Mutating a nanobody against a MoaD/ThiS family protein

The target, a MoaD/ThiS family protein from Pelotomaculum: MIVLELYPPLEFKNGERKKCLAGRPEGVSAANLLEEVLQEINSSSGLACRPEDMLLVVDGRAAGGDFKVMDGQTVKIMLMAMGG

The starting nanobody, numbered sequentially rather than by an antibody scheme: QVKLEESGGGLVQAGGSLRLSCAASGRLSSSYKVGWFRQTPGKERELVAAIRWSKGSTWYADSVKGRFTISRDNAKSTVYLQMNSLKPEDTAVYYCAAIDWGSSASYWGPGTQVTVSS

Co-folded model of the target and the binder:
């Protein structure tokens, strides 16, 4: 299983911020995983989040798009915003 | 090939302030994000704050919102973390990391110790 954690203001369709995905025995790239997540978030919320607006941290490591996410890992997903 | 070096750590009393610097010795392109992580012994590194190099958009952990400010100086290829109202719980080694989404490349500095005494 891969655990996804969204940080505010991001939410899955059901309003929750955690989701468990079926395991990927061969892993999945962070870019592909994020694309799946953004498809749900953008379709359900009307947001237009793009990969360049996001930051992924996998088990305490910042992840580029080619990072291979494996079963048992937790992926934290944050939206970067203009603060001022 | 980006080298990162942190500076500005040290010992400070609770309620005090420190400013960390992360100097990059290579060019940071528009696709880079730079983050400050911190780690205490026996725990995973936690992301504290991050900034998108091109647009300057930011993210902060709830534990530091309102107290810490991340900023950048493009001309100096440097990212800063202004830490105000420091608490003993902020004691950690602080690492600067640069990440290019367009690749697998990520770069980390050696870290700088921040110690907040009560």
């Amino acid at each position: 299983m891969i655990v996804l954690e969204l940080y505010p203001p991001l939410e899955f369709k059901n309003g929750e911020r955690k989701k468990c995905l079926a395991g990927r025995p061969e892993g999945v790239s962070a870019a592909n995983l994020l694309e799946e997540v953004l498809q749900e978030i953008n379709s359900s919320s009307g947001l237009a989040c793009r990969p360049e607006d996001m930051l992924l941290v996998v088990d305490g490591r910042a992840a580029g798009g080619d990072f291979k996410v494996m079963d048992g890992q937790t992926v934290k997903i944050m939206l970067m915003a203009m603060g001022g | 090939q980006v080298k990162l070096e942190e500076s500005g750590g040290g010992l400070v009393q609770a309620g005090g302030s420190l400013r960390l610097s992360c100097a990059a010795s290579g060019r940071l392109s528009s696709s880079y994000k730079v983050g400050w992580f911190r780690q205490t012994p026996g725990k995973e590194r936690e992301l504290v704050a991050a900034i998108r190099w091109s647009k300057g958009s930011t993210w902060y952990a709830d534990s530091v919102k309102g107290r810490f400010t991340i900023s950048r100086d493009n001309a100096k290829s440097t990212v800063y973390l202004q830490m105000n109202s420091l608490k003993p719980e902020d004691t950690a080694v602080y690492y600067c990391a640069a990440i290019d989404w367009g690749s697998s490349a990520s770069y980390w500095g050696p870290g700088t110790q921040v110690t907040v005494s009560s």

All structures and binding outcomes here are computational predictions, not laboratory measurements.

1. The first design combined Thr58→Gly in CDR2 with Asp100→Thr in CDR3. Thr58 had formed a backbone-to-backbone hydrogen bond with target Ala81, while Asp100 had only grazed target Gly64. It underperformed the starting nanobody in silico, which remained the working design. Both contacts survived, but binder Ser103 lost its backbone bond to target Gly65. Glycine's flexibility may have loosened CDR2, though either mutation could have been responsible.

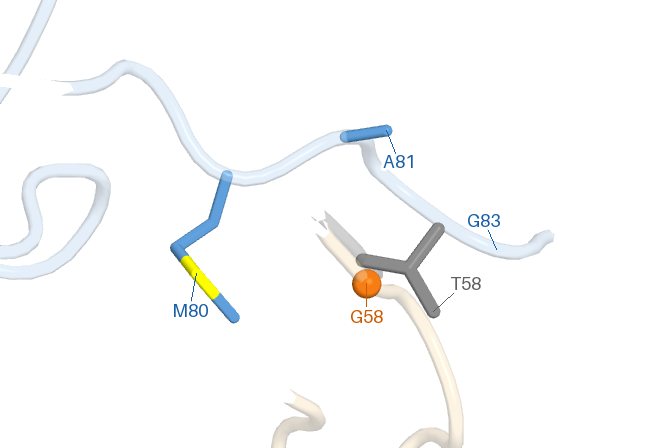
Thr58→Gly near target Met80, Ala81 and Gly83, with old side chains in gray, new ones in orange and target residues in blue. Here and below, any dashes link polar atoms that lie close in one sampled model; the description keeps to bonds found in a majority of the models.

2. Arg52→Lys and Ser57→Ala both altered CDR2. Arg52 had formed a salt bridge with target Asp53, and Ser57 had rested against target Met80, Ala81 and Met82. The design performed about level with the working design in silico and was not adopted. Lysine kept the salt bridge and alanine touched the same stretch, probably explaining the tolerance.

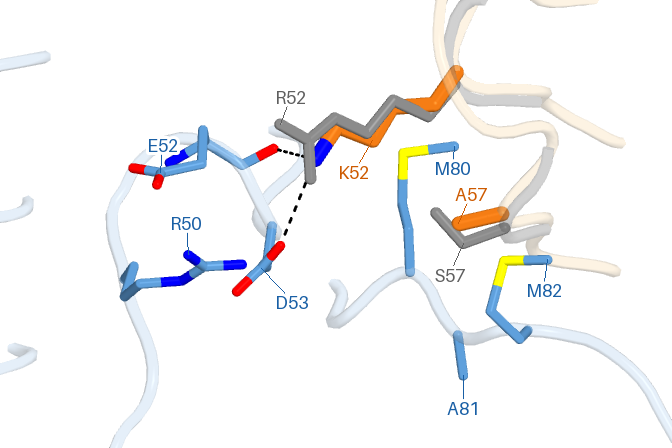
Arg52→Lys and Ser57→Ala with target Arg50, Glu52, Asp53 and Met80 to Met82.

3. Next came Ser57→Asp, beside target Met80 to Met82, and Ser106→Tyr, at a CDR3 position without a consistent target contact. This pair outperformed the working design in silico by a wide margin and replaced it. Tyr106 reached target Arg61 and Ala62, plausibly supplying new buried surface. Asp57 kept serine's contacts but lay near the similarly charged target Asp53, so its contacts suggested no obvious benefit. The two contributions could not be separated.

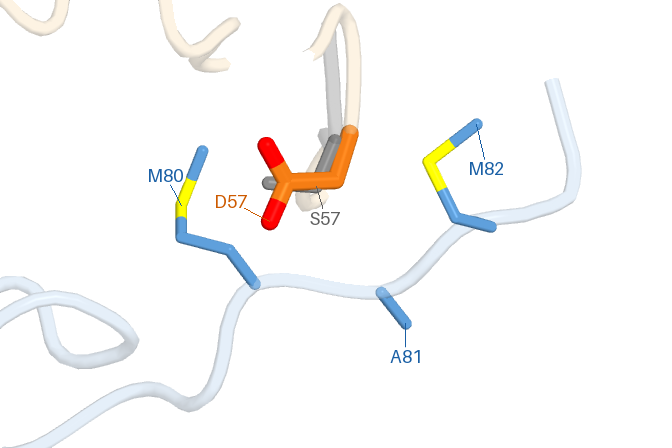
Ser57→Asp beside target Met80, Ala81 and Met82.

4. Asp57→Asn and Asp100→Met removed negative charges from residues lying against target Met80 to Met82 and at the edge of target Gly64, respectively. In silico, the design underperformed badly and was dropped. Asn57 added a hydrogen bond to the target's Met80 backbone, and Met100 still only skimmed Gly64. These contacts did not explain the decline; one or both aspartates may have supported the nanobody's own loops.

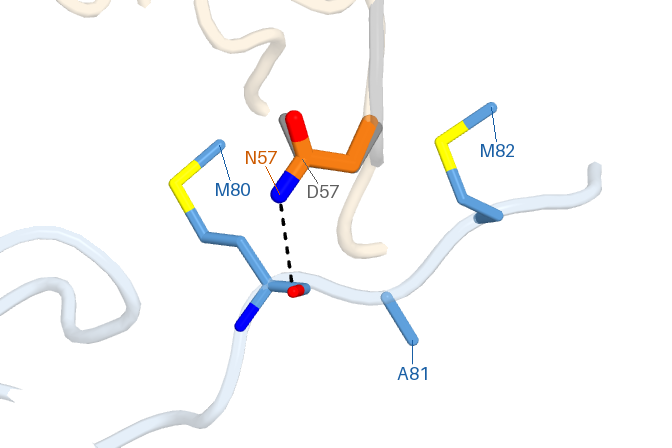
Asp57→Asn beside target Met80, Ala81 and Met82.

5. Thr58→Met changed the backbone partner of target Ala81, and Asp100→Leu changed the residue bordering target Gly64. The result substantially underperformed the working design in silico. Met58 kept the backbone bond and reached target Gly83, but binder Ile99 and Trp101 both lost contact with target Ala63. Since they flank position 100, leucine may have disturbed the seating of CDR3.

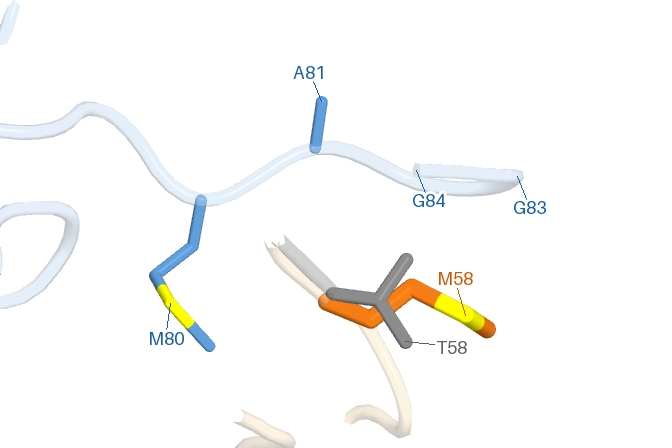
Thr58→Met with target Met80, Ala81, Gly83 and Gly84.

6. Arg52→Asn was paired with Lys55→His in CDR2. Arg52 had bonded to target Asp53 and the Glu52 backbone, while Lys55 had touched target Met82, near the positive target Arg50. The design markedly underperformed in silico. Asn52 merely brushed target Met80, and His55 hardly reached Met82. Losing the salt bridge and hydrogen bond probably outweighed any relief of repulsion from Arg50.

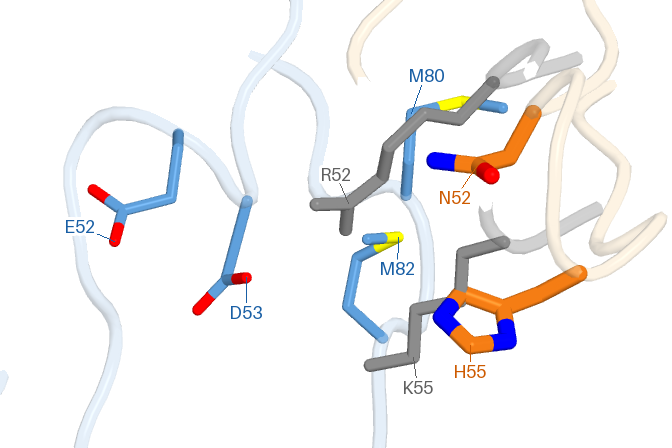
Arg52→Asn and Lys55→His with target Glu52, Asp53, Met80 and Met82.

7. Trp101→Tyr and Tyr106→Asn replaced aromatic residues in CDR3. Trp101 had nestled among target Ala30, Ala31, Leu34, Leu56 and Ala63 to Gly65, and Tyr106 had covered target Arg61 and Ala62. Together the mutations underperformed heavily in silico. Tyr101 kept the backbone bond to target Gly65 but no longer reached Ala30, Leu56, Ala63 or Gly64, while Asn106 made only faint contact. The smaller ring probably left this largely nonpolar pocket underfilled.

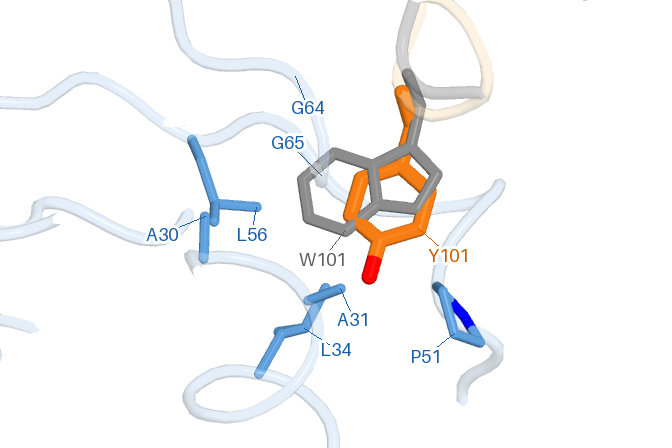
Trp101→Tyr among target Ala30, Ala31, Leu34, Pro51, Leu56, Gly64 and Gly65.

8. Thr58→Ile and Tyr106→Ile changed the residue bonded to target Ala81 and the one covering target Arg61 and Ala62. This design outperformed the working design in silico and took its place. Ile58 retained the backbone bond and added contact with target Gly84. Ile106 kept only Ala62, while binder Ser104 gained contact with target Asp66. Isoleucine is branched like threonine, so it may have preserved the backbone shape at 58 while adding nonpolar surface, although neither mutation was tested alone.

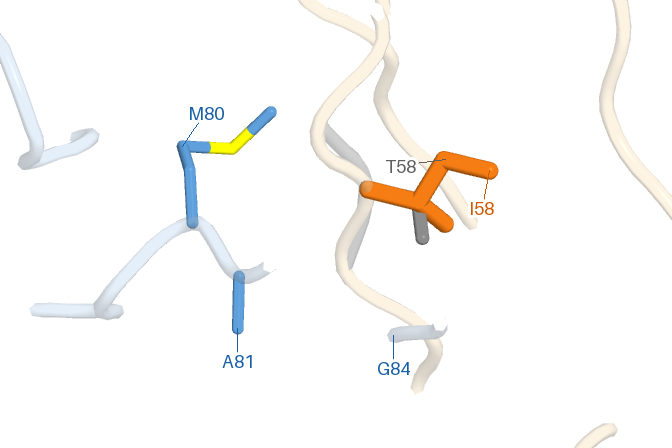
Thr58→Ile with target Met80, Ala81 and Gly84.

9. Asp57→Glu lengthened the side chain beside target Met80 to Met82. Ser104→Thr enlarged a CDR3 residue that had touched target Gly64 and Asp66 and hydrogen-bonded to the backbone of Gly65 and Asp66. The design underperformed severely in silico. Glu57 kept the same neighbors, but Thr104 lost the hydrogen bonds and touched only Asp66. Its extra methyl group may have prevented a close approach to that loop.

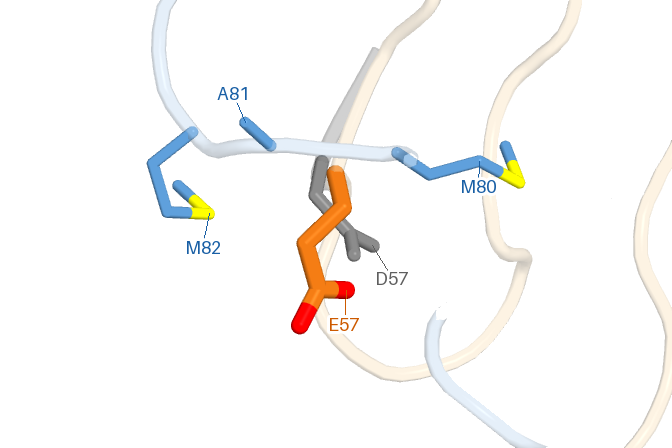
Asp57→Glu beside target Met80, Ala81 and Met82.

10. Ile51→Met, at a CDR2 position scarcely touching target Met80, accompanied Arg52→Lys, at the partner of target Glu52 and Asp53. The combination underperformed in silico and was set aside. Met51 remained peripheral. Lys52 kept the salt bridge but sat near target Arg50, and both it and binder Lys33 lacked the earlier bonds to the Glu52 backbone. Because lysine had been tolerated in design 2, methionine or the changed surroundings may have mattered.

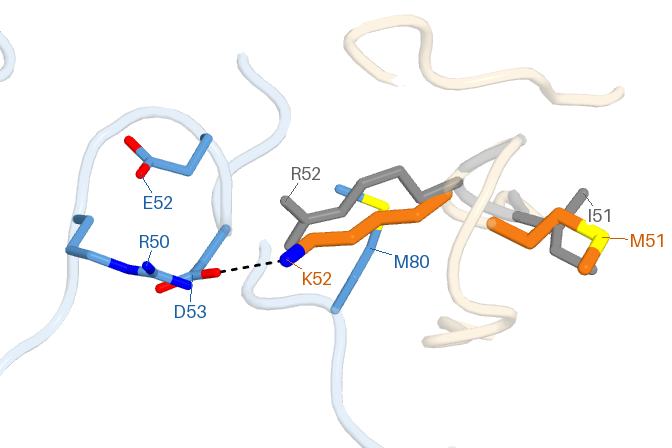
Arg52→Lys and Ile51→Met with target Arg50, Glu52, Asp53 and Met80.

11. Arg52→Ile and Trp59→Thr replaced the salt-bridge partner of target Asp53 and a CDR2 ring lying against target Tyr7 and Met78. In silico, this design greatly underperformed. Both new residues touched only target Met80. Binder Lys55 took over the salt bridge, but this apparently could not offset the loss of arginine's bonds and tryptophan's broad surface.

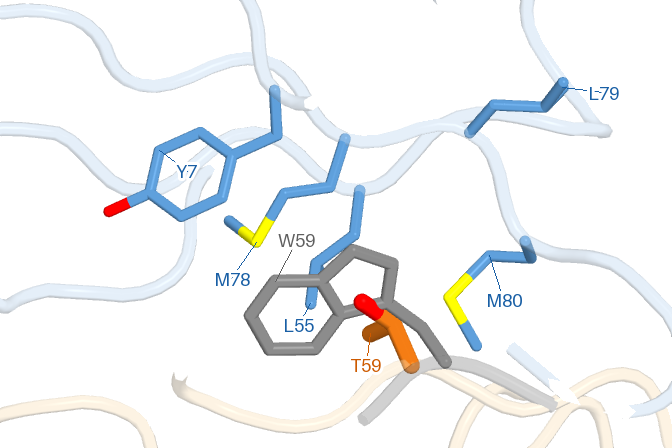
Trp59→Thr with target Tyr7, Leu55, Met78, Leu79 and Met80.

12. Asp57→Thr altered the residue beside target Met80 to Met82, and Trp59→His the one against target Tyr7 and Met78. The pair underperformed the working design in silico. Thr57 kept its neighbors without the like-charge pairing with target Asp53, while His59 held Met78 but lost Tyr7. A smaller, more polar ring probably covered this strand surface less well.

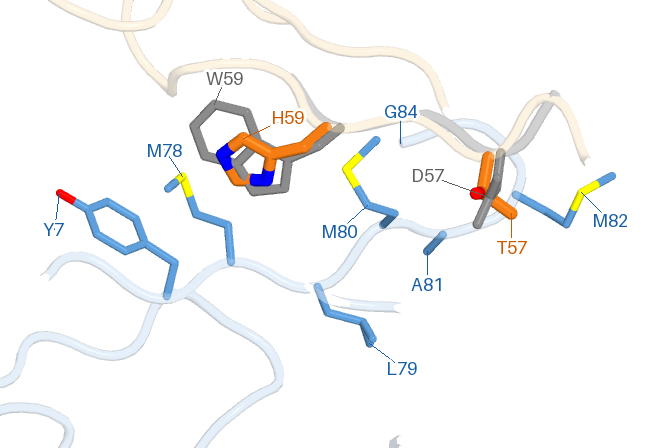
Asp57→Thr and Trp59→His with target Tyr7, Met78 to Met82 and Gly84.

13. Asp57→Ser restored the original residue beside target Met80 to Met82, while Asp100→Glu lengthened the side chain on the fringe of target Gly64. The design underperformed sharply in silico. Both positions touched the same residues as before, but binder Lys33, Ala50 and Lys55 lost contact with target Leu55, Met80 and Met82, respectively. The cause was unclear, though keeping a negative charge at 100 did not rescue the pair.

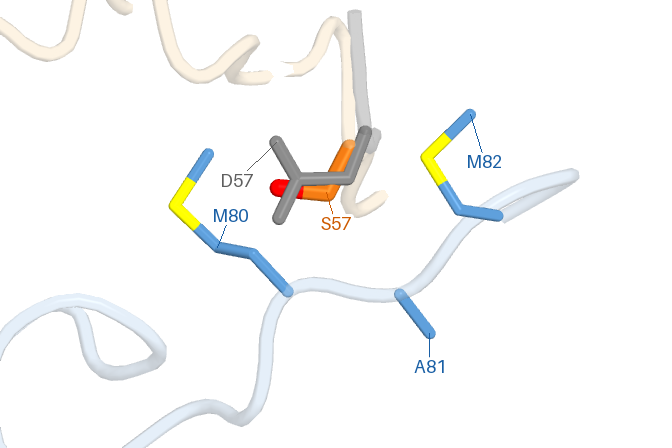
Asp57→Ser beside target Met80, Ala81 and Met82.

14. Ile99→Val and Ile106→Leu changed CDR3 residues that had both touched target Ala62, with Ile99 also meeting target Leu55. Performance in silico was essentially unchanged, and the working design was retained. Val99 traded Leu55 for target Ala63, and Leu106 lightly touched target Arg61 and Ala62. Binder Leu47 picked up Leu55, suggesting that this patch could accommodate small rearrangements of nonpolar side chains.

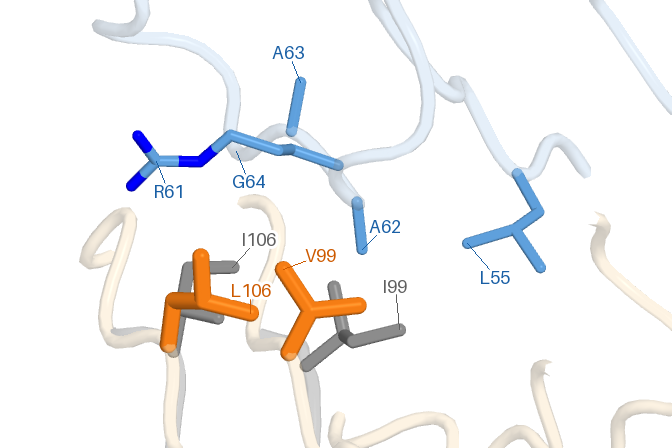
Ile99→Val and Ile106→Leu with target Leu55 and Arg61 to Gly64.

15. Gly56→Ile in CDR2 came with Asp100→Ser. The old residues had only glancing contacts, with target Met82 and Gly64, respectively. The design underperformed considerably in silico. Ile56 now leaned on Met82, but binder Lys55 and Asp57 lost it, and Trp101 lost target Ala63. Ser100 stayed marginal. Isoleucine may have strained a turn suited to glycine, although losing Asp100 could also have been responsible.

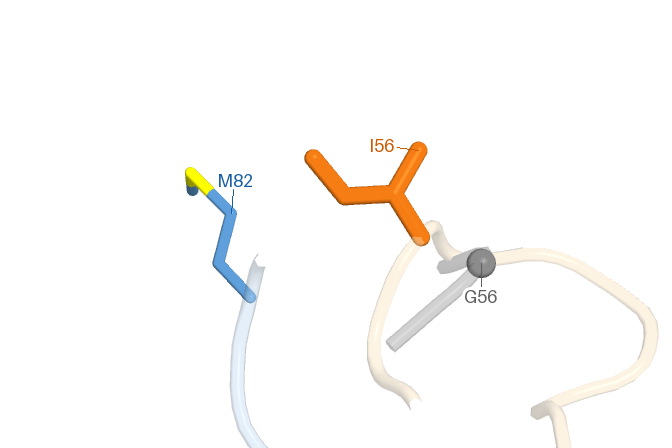
Gly56→Ile beside target Met82.

16. Gly56→Gln added a side chain at the edge of target Met82, and Trp59→Ile replaced the ring against target Tyr7 and Met78. These mutations underperformed by a large margin in silico. Gln56 only skirted target Ala81 to Gly83, while Ile59 touched target Met78 and Met80 but missed Tyr7. Hydrophobicity alone may not have replaced tryptophan's reach, and glutamine may have hindered the turn.

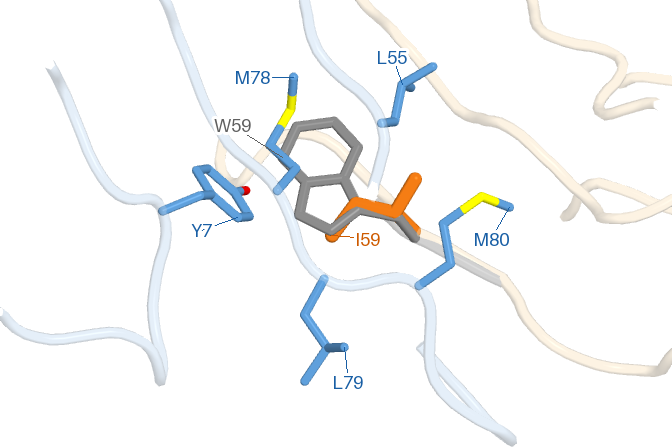
Trp59→Ile with target Tyr7, Leu55, Met78, Leu79 and Met80.

Design 8 was the best overall. Carrying Ser57→Asp, Thr58→Ile and Ser106→Ile (by way of tyrosine), it far outperformed the starting nanobody in silico, with a confidently predicted interface.

Its sequence: QVKLEESGGGLVQAGGSLRLSCAASGRLSSSYKVGWFRQTPGKERELVAAIRWSKGDIWYADSVKGRFTISRDNAKSTVYLQMNSLKPEDTAVYYCAAIDWGSSAIYWGPGTQVTVSS

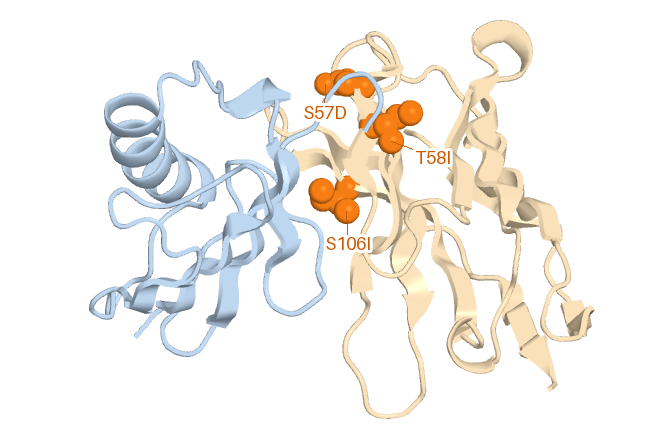
The final complex, with the target in pale blue, the nanobody in pale orange and side chains that differ from the start as orange spheres.

For this target, the predictions favored large aromatic side chains at two binder positions: Trp101 in the pocket around target Ala31, Leu34 and Leu56, and Trp59 against target Tyr7 and Met78. They favored a positive residue at 52, preferably arginine, facing target Asp53, and a small serine at 104 bonding to the backbone of target Gly65 and Asp66. Nonpolar side chains at 99 and 106 suited target Ala62, and isoleucine at 58 combined the backbone bond to target Ala81 with contact at Gly84. Binder Lys33, Phe37 and Leu47, never mutated, covered the target strand around Leu55 and Val57.

The predictions argued against shrinking either tryptophan, removing the charge at 52 or enlarging Gly56 or Ser104. They also favored keeping Asp57 and Asp100, since every design that replaced either underperformed, although their target contacts did not explain why. Because all mutations were made in pairs, these preferences remain inferences about individual positions.